The target is a BolA family transcriptional regulator from Gammaproteobacteria, whose sequence here may be one domain of the protein: MLDKNIKKILEDNINEAVVEVTGDGSKYTVKIISDVFTGKSKLARHKIIYSYLNKYIQSGEIHALTIISMTKNEISDYS
The starting design is an antibody Fv, heavy chain then light chain, with residues numbered sequentially along each chain: VH: EVKLLESGPGLVQPSQTLSLTCTVSGFSLTSYDVSWVRQPPGKGLEWIAAILWDGEKQYNSALKSRLSINRDTSKSQVFLKMNSLQTEDTAIYFCTRGDGFTGLEYWGPGTMVTVSS VL: DIQMTQSPPSLSASLGDKVTITCQASQDIYNNLAWYQQKPGKAPRQLIRYSSELDLGTPSRFSGSGSGRDFSFSISNVASEDIASYYCLQWLDKDTFGAGTKLEIK

Predicted starting complex, target first:
């Protein structure tokens, strides 16, 4: 339910993003693949994703958020 | 209550080193970032340096060679040093707190630094 | 470092006017933008976070919009207490202020 909204928000706003969201209704893991992350630190990648999800985090609808962000080249590092 | 307070020398001569202290209360330096922002008289705001909650240091690229930021977390103090001062470094210097997600929400009152011979 | 181009550098408005200030980032900063008000002799005050979210205590006549590289800030129904300088700030990668806009009431 909220996982579909998170996926849609991120895919609509982050260029060519492929997003997978798993969660239990309060704690969510977001896996996101996009080349917009090229050359960006983990901190910058977090700020990109948080900038679109801040309302859910402030409201408490997202109680905990784990972010796994990668470029296309980085996919093999996680397999 | 979150508070930040700057202290510094007021008047310094060109070529000397500026030493500023930001004393904070109401939060832990290991939980929030502290930045220094300056404003020359009649001019705009210029971010110059930060020390993040985890101790990572960031500097304005144009000033980096002259800057050093440090902290003492047990004393709730953040220190800024700027060497090779010039008259163009005359400004009000502010310290401010952020968490990387909500902007720079809390500001000290600033301290005036005049660089003059 | 990311550059923020703010315009105009100054505005003159009548009471009750709507005014608009813009900032353009040199690269995509997503929603990582805030707006600040600074009255003479005072520290800046944050009015808006994440481009459009009003901070606590910010009057509703202030608004922000935009994402990516192009951002706008507006004051509707300008009042005498709005005489100040206004700045945008990006925080995606380090922090960068725009050059500022001085608002005067004629």
């Amino acid at each position: 339910m909220l996982d579909k909204n998170i996926k849609k928000i991120l895919e609509d706003n982050i260029n060519e993003a492929v997003v997978e969201v798993t969660g239990d209704g309060s704690k969510y893991t977001v896996k996101i693949i996009s080349d917009v992350f090229t050359g960006k630190s983990k901190l910058a990648r977090h700020k990109i994703i948080y900038s679109y999800l801040n309302k859910y985090i402030q409201s408490g609808e997202i109680h905990a958020l784990t972010i796994i962000s990668m470029t296309k080249n980085e996919i093999s590092d996680y397999s | 209550e979150v508070k930040l307070l700057e202290s510094g020398p007021g008047l310094v001569q060109p070529s000397q080193t500026l030493s500023l202290t930001c004393t904070v209360s109401g939060f832990s330096l290991t939980s929030y970032d502290v930045s220094w922002v300056r404003q020359p008289p009649g001019k705009g705001l210029e971010w110059i340096a930060a020390i993040l909650w985890d101790g990572e240091k960031q500097y304005n690229s144009a000033l980096k060679s002259r800057l050093s930021i440090n902290r003492d977390t047990s004393k709730s103090q953040v220190f800024l040093k700027m060497n090779s001062l010039q008259t163009e470094d005359t400004a009000i210097y502010f310290c401010t707190r952020g968490d990387g997600f909500t902007g720079l929400e809390y500001w000290g009152p600033g301290t005036m630094v005049t660089v003059s011979s | 470092d990311i550059q923020m181009t703010q315009s105009p550098p100054s505005l003159s408005a009548s009471l009750g006017d709507k005014v608009t200030i813009t900032c353009q980032a040199s690269q995509d900063i997503y929603n990582n933008l805030a707006w600040y008000q600074q009255k003479p002799g005072k520290a800046p005050r944050q009015l808006i976070r994440y481009s459009s979210e009003l901070d606590l205590g910010t009057p509703s006549r202030f608004s922000g919009s935009g994402s990516g590289r192009d951002f706008s800030f507006s004051i509707s129904n300008v009042a005498s207490e709005d005489i100040a300088s206004y700045y945008c700030l990006q925080w995606l990668d380090k922090d960068t202020f725009g050059a500022g806009t001085k608002l005067e009431i004629k």
Both the structures and the changes in binding described here are computed by a model that scores predicted interfaces; none has been measured.

Q: The starting design is the first running best. Light Leu92 sits in CDR-L3. What does the mutation L92I do?

A: It is predicted to be deleterious, so the running best keeps Leu92. In the running best, light Leu92 rests against target Ala44 and Ile48. Isoleucine still reaches Ile48 but trades Ala44 for Lys47. Both side chains are greasy and equal in size, so the likely issue is shape: the differently branched isoleucine seems to fit this helical surface less well.

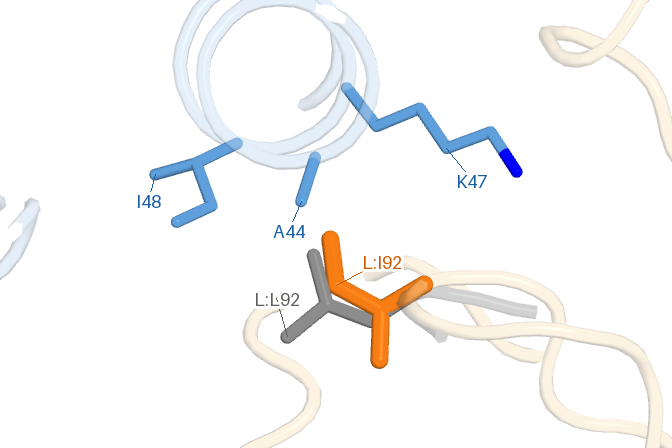
Light L92I, with the old side chain in gray, the new one in orange and target residues Ala44, Lys47 and Ile48 in blue. Dashes in these pictures mark polar contacts in a single prediction; the text counts only contacts that most of the models share.

Q: Light Asn32 lies in CDR-L1. What happens with the mutation N32E?

A: This one is predicted to be strongly deleterious, and Asn32 stays. Asparagine, small, polar and uncharged, lies against target Lys47. With glutamate there, the model no longer settles on a trustworthy placement, so there are no new contacts to compare. A negative charge near a lysine might be expected to help, and the contacts do not explain why it fails. The lesson is modest: opposite charge alone does not guarantee a predicted gain.

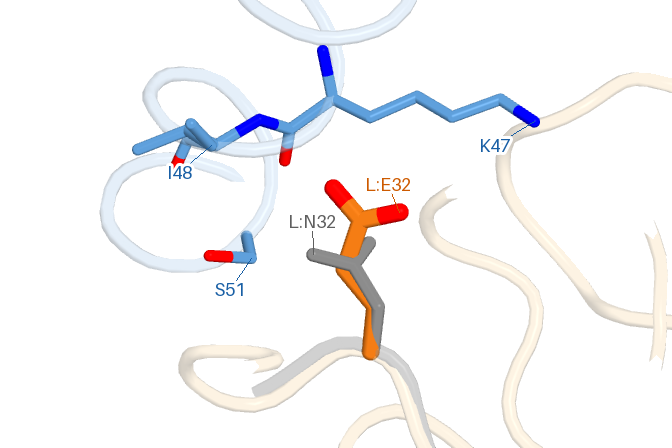
Light N32E, laid onto the earlier design's pose, near target residues Lys47, Ile48 and Ser51.

Q: Light Glu53 belongs to CDR-L2. How does the mutation E53D fare?

A: The shorter acid is predicted to be beneficial, and Asp53 joins the running best. Glutamate makes a hydrogen bond to target Asn54 and lies along Lys55. Aspartate gives up the bond to Asn54 but forms a salt bridge with Lys55. Both residues carry a negative charge, so the gain probably reflects a better pairing of that charge with the lysine at the shorter length.

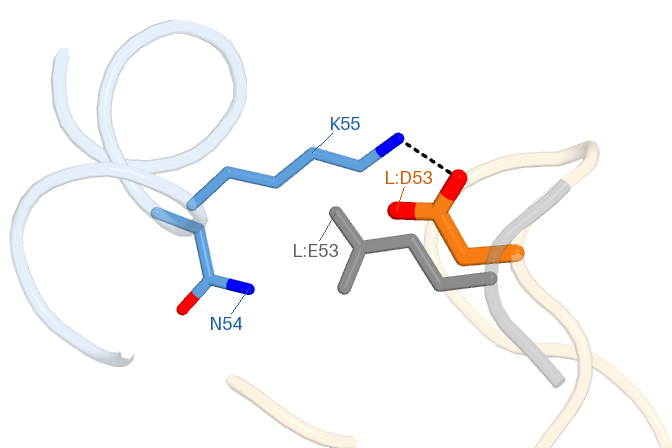
Light E53D, shown with target residues Asn54 and Lys55.

Q: Position 53 of the light chain, in CDR-L2, now holds aspartate. What is the effect of the mutation D53K?

A: Strongly deleterious is the prediction, and the running best keeps Asp53. The salt bridge between light Asp53 and target Lys55 disappears, and the new lysine makes only slight contact with Asn54 and Gln58. The charge at this position has been reversed, which puts a positive side chain in a region where the target is already positive. Repulsion between like charges, together with the lost salt bridge, is the likely reason.

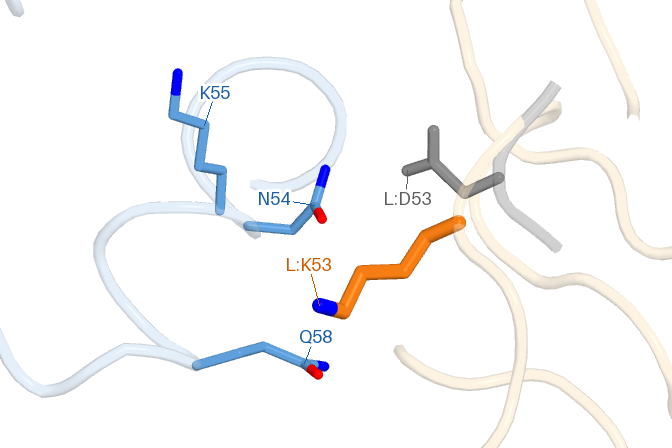
Light D53K, shown with target residues Asn54, Lys55 and Gln58.

Q: Light Trp91 is in CDR-L3. What does the mutation W91E do?

A: The model predicts it to be strongly deleterious, so Trp91 remains. Tryptophan plays two parts at target Lys47: its backbone makes a hydrogen bond to that residue, and its large ring system lies against it. After the change, no reliable placement of the complex emerges. Glutamate could in principle attract a lysine, but it lacks the broad aromatic surface, and losing that surface is the probable cause.

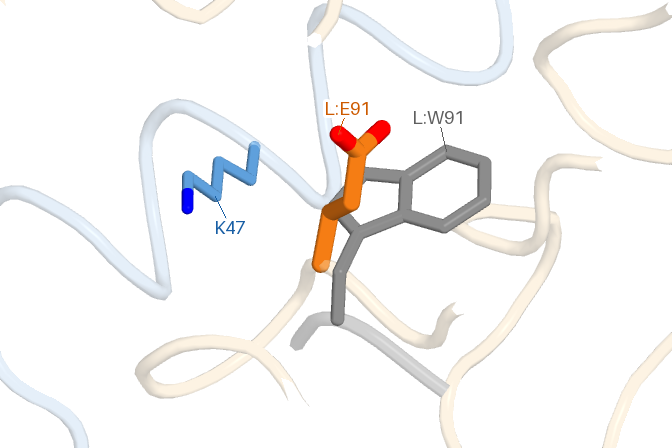
Light W91E, shown with target residue Lys47.

Q: Light Tyr30 sits in CDR-L1. What follows from the mutation Y30D?

A: It is predicted to be strongly deleterious, and Tyr30 is retained. The tyrosine ring covers target Ile48 and Tyr52, one greasy residue and one aromatic. Once aspartate replaces it, the model has no dependable arrangement to offer. A small charged side chain is poorly suited to cover such a surface, which plausibly accounts for the loss.

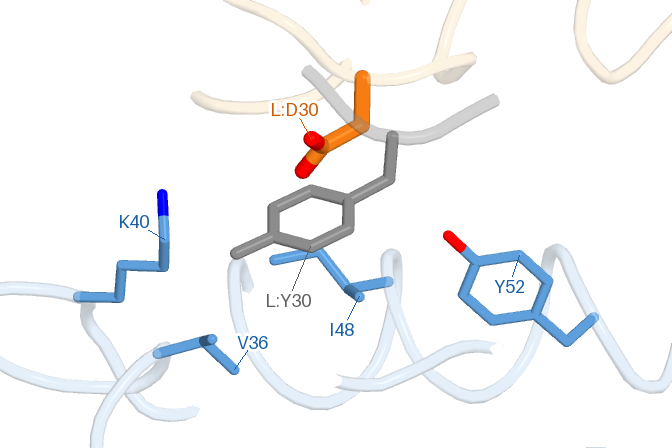
Light Y30D, shown with target residues Val36, Lys40, Ile48 and Tyr52.

Q: At the same CDR-L1 position, what does the mutation Y30F do?

A: Here the change is predicted to be beneficial, and Phe30 enters the running best. Phenylalanine is tyrosine without its hydroxyl group, and it touches the same two target residues, Ile48 and Tyr52. The contact list therefore does not explain the gain. At most, it suggests that the ring does the work at this position and that the hydroxyl is not needed.

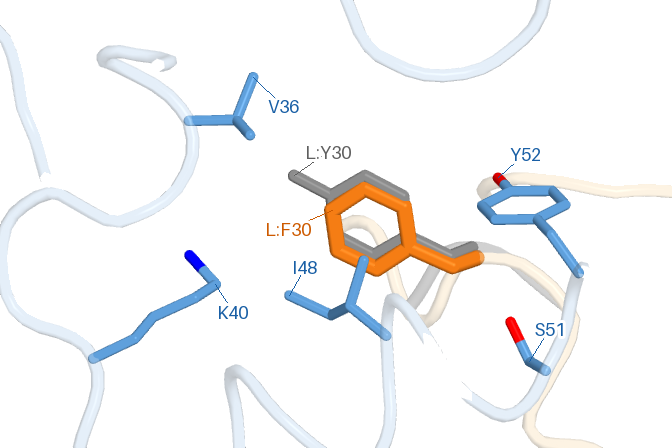
Light Y30F, shown with target residues Val36, Lys40, Ile48, Ser51 and Tyr52.

Q: Next to it in CDR-L1 is light Asn31. How does the mutation N31L turn out?

A: It is predicted to be beneficial, and the running best now carries Leu31. Asparagine makes only marginal contact with target Ser51 and Tyr52, whereas leucine nestles firmly against both. The likely reason is that a greasy side chain gains more than a polar one from being buried beside the ring of Tyr52.

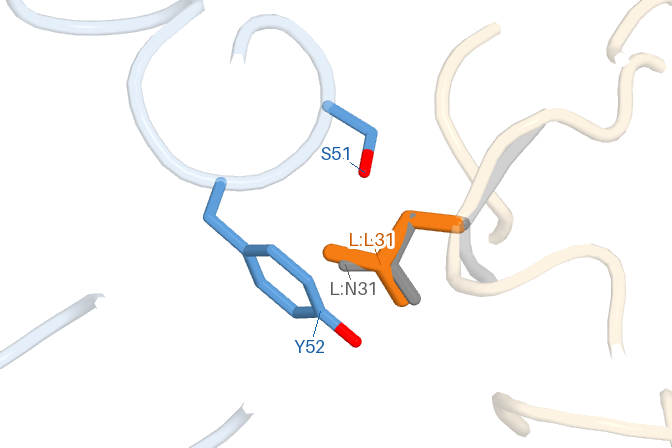
Light N31L, shown with target residues Ser51 and Tyr52.

Q: With Leu31 in place, what does the mutation F30I do to light Phe30 in CDR-L1?

A: Strongly deleterious, according to the prediction, so Phe30 stays. Phenylalanine covers target Ile48 and Tyr52, but with isoleucine the model finds no placement it can stand behind. Isoleucine is also greasy, so hydrophobic character by itself appears insufficient. What it lacks is the flat aromatic ring, and that is the probable difference.

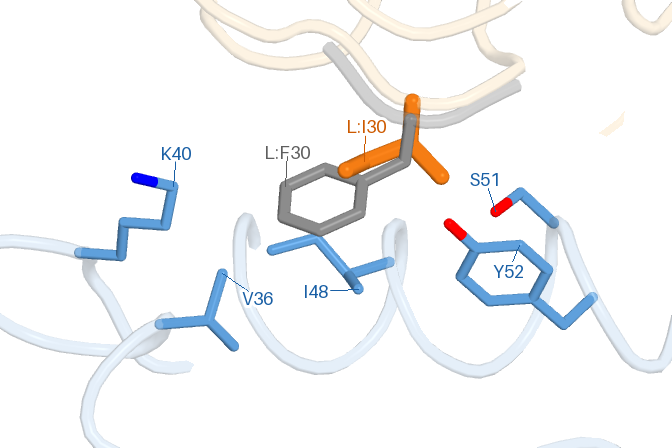
Light F30I, shown with target residues Val36, Lys40, Ile48, Ser51 and Tyr52.

Q: What is the effect of the mutation F30P at this position in CDR-L1?

A: The prediction is again strongly deleterious, and Phe30 is kept. Proline is still modelled against target Ile48 and Tyr52, the same pair that phenylalanine touches, so the listed contacts do not account for so large a loss. One plausible inference is that proline, which is smaller and has no aromatic ring, covers those residues less well even while touching them.

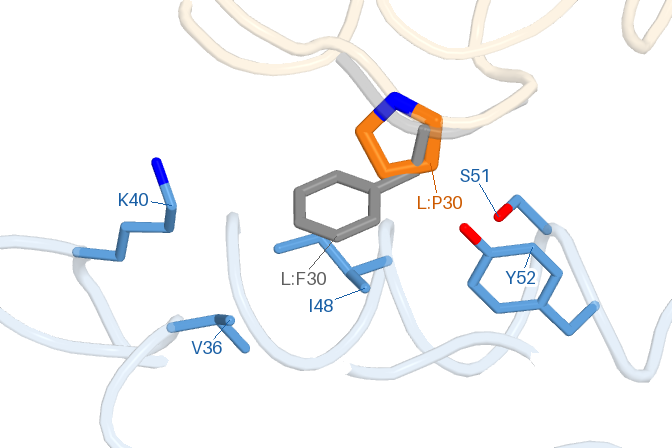
Light F30P, shown with target residues Val36, Lys40, Ile48, Ser51 and Tyr52.

Q: What does the mutation F30Y do, returning tyrosine to CDR-L1 position 30 now that Leu31 is its neighbor?

A: It is predicted to be neutral, and the running best keeps Phe30. Both rings contact target Ile48 and Tyr52. The matching contacts fit the even result, and the aromatic ring that the two share is probably what matters. The earlier exchange of tyrosine for phenylalanine was predicted to help when residue 31 was still asparagine, so any advantage of phenylalanine may depend on its surroundings and should be held loosely.

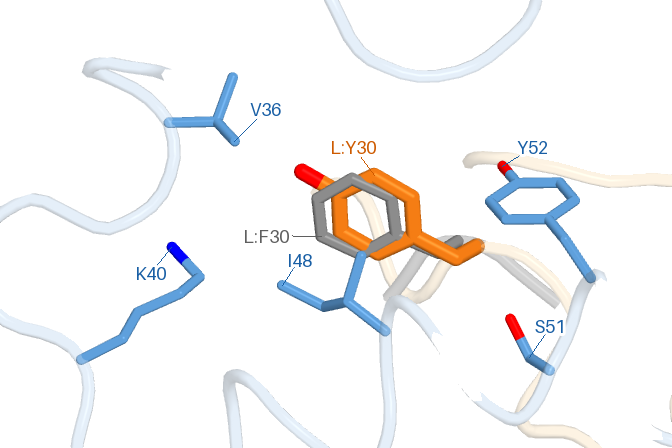
Light F30Y, shown with target residues Val36, Lys40, Ile48, Ser51 and Tyr52.

Q: Light Leu31, also in CDR-L1, can be trimmed slightly. What does the mutation L31V do?

A: It is predicted to be deleterious, so Leu31 remains. Valine still lies against target Ser51 and Tyr52, but the modelled interface shifts elsewhere: light Asn32 loses its contact with Lys47, while heavy Phe101 gains one with His46. Valine is greasy but smaller than leucine, so it probably fills the space less completely. Whether the shifts elsewhere cause the loss or merely accompany it is unclear.

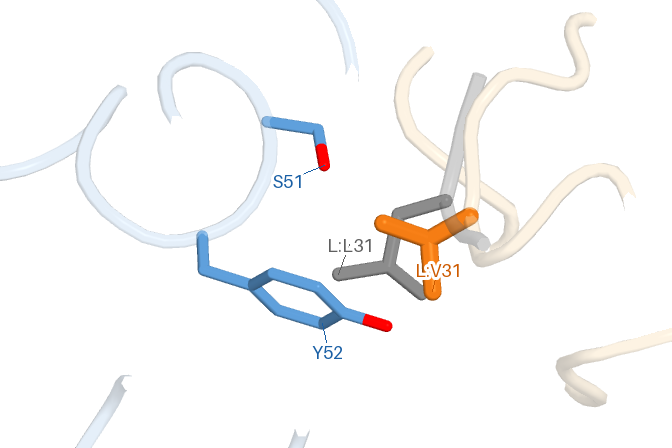
Light L31V, shown with target residues Ser51 and Tyr52.

Q: Light Tyr50 is in CDR-L2. How does the mutation Y50S fare?

A: The model calls it deleterious, and Tyr50 stays in the running best. Tyrosine spreads over target Ser51 and Asn54. Serine makes a hydrogen bond to Asn54 but no longer covers Ser51. The new polar contact evidently does not make up for what is removed, most likely because serine is so much smaller than the aromatic side chain it replaces.

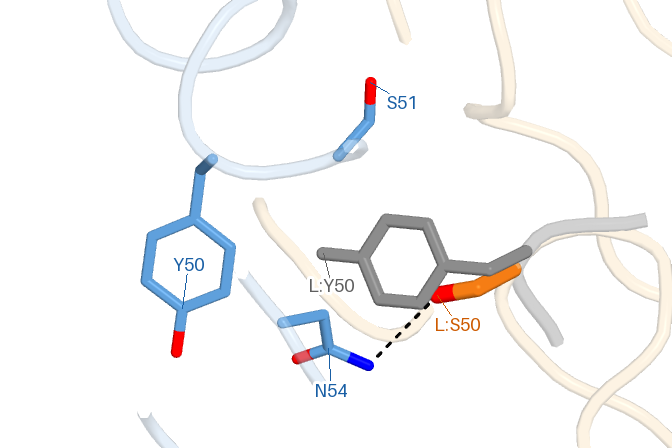
Light Y50S, shown with target residues Tyr50, Ser51 and Asn54.

Q: Aspartate at light position 30 was tried when tyrosine was there. What does the mutation F30D do in the current CDR-L1?

A: It is predicted to be strongly deleterious, and Phe30 is retained. The phenylalanine contacts with target Ile48 and Tyr52 have no reliable counterpart, since the model cannot place the variant with confidence. The result matches the earlier aspartate trial, even though residue 31 is now leucine. A small, charged group again seems a poor substitute for an aromatic ring here.

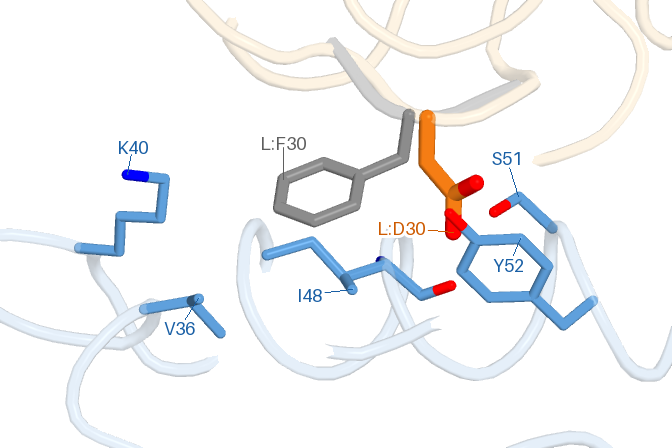
Light F30D, laid onto the earlier design's pose, near target residues Val36, Lys40, Ile48, Ser51 and Tyr52.

Q: On the heavy chain, Phe101 sits in CDR-H3. What does the mutation F101Y do?

A: Neutral is the prediction, and the running best keeps Phe101. Phenylalanine lies against target Lys47 and Tyr50. Tyrosine holds both contacts and adds His46, yet the extra neighbor brings no predicted gain. The aromatic ring common to both residues probably supplies most of what this position offers.

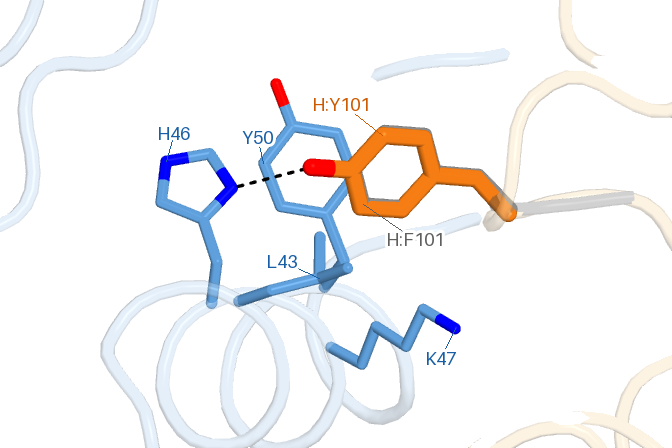
Heavy F101Y, shown with target residues Leu43, His46, Lys47 and Tyr50.

The overall best design carries three light-chain mutations, E53D, Y30F and N31L, and is predicted to bind far better than the starting design: VH: EVKLLESGPGLVQPSQTLSLTCTVSGFSLTSYDVSWVRQPPGKGLEWIAAILWDGEKQYNSALKSRLSINRDTSKSQVFLKMNSLQTEDTAIYFCTRGDGFTGLEYWGPGTMVTVSS VL: DIQMTQSPPSLSASLGDKVTITCQASQDIFLNLAWYQQKPGKAPRQLIRYSSDLDLGTPSRFSGSGSGRDFSFSISNVASEDIASYYCLQWLDKDTFGAGTKLEIK

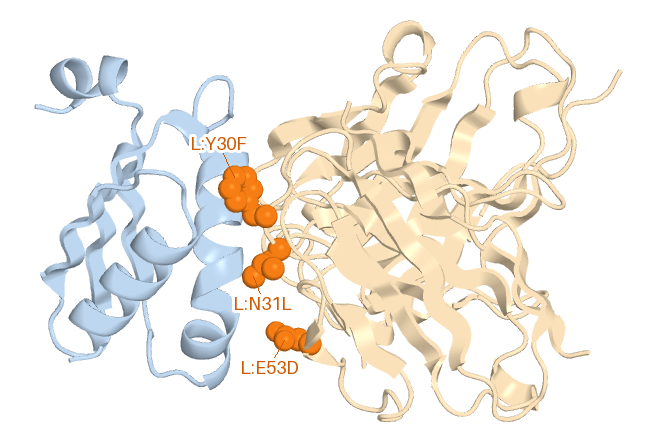
The whole final complex, with the target in pale blue, the binder in pale orange and the side chains that differ from the start as orange spheres.

Q: What does this target want from a binder?

A: The predictions favor a light chain that lays aromatic and greasy side chains along the target's helical surface, with one well-placed negative charge at the edge. Light position 30 needs an aromatic ring over Ile48 and Tyr52: phenylalanine and tyrosine both serve, while aspartate, isoleucine and proline are all predicted to cost a great deal. Light position 31 favors leucine against Ser51 and Tyr52, over both asparagine and the smaller valine. Light position 53 favors aspartate, paired with Lys55; glutamate is predicted to be weaker, and lysine should be avoided.

The remaining positions are less fully explored. Light Trp91 and Asn32 both meet Lys47, and glutamate is predicted to fail badly at each, so a nearby lysine is not an invitation to place an acid just anywhere. Light Leu92 is favored over isoleucine beside Ala44 and Ile48, and light Tyr50 over serine beside Ser51 and Asn54. At heavy position 101, either phenylalanine or tyrosine suits Lys47 and Tyr50. These preferences are predictions, and whether any of the designs truly binds remains unknown.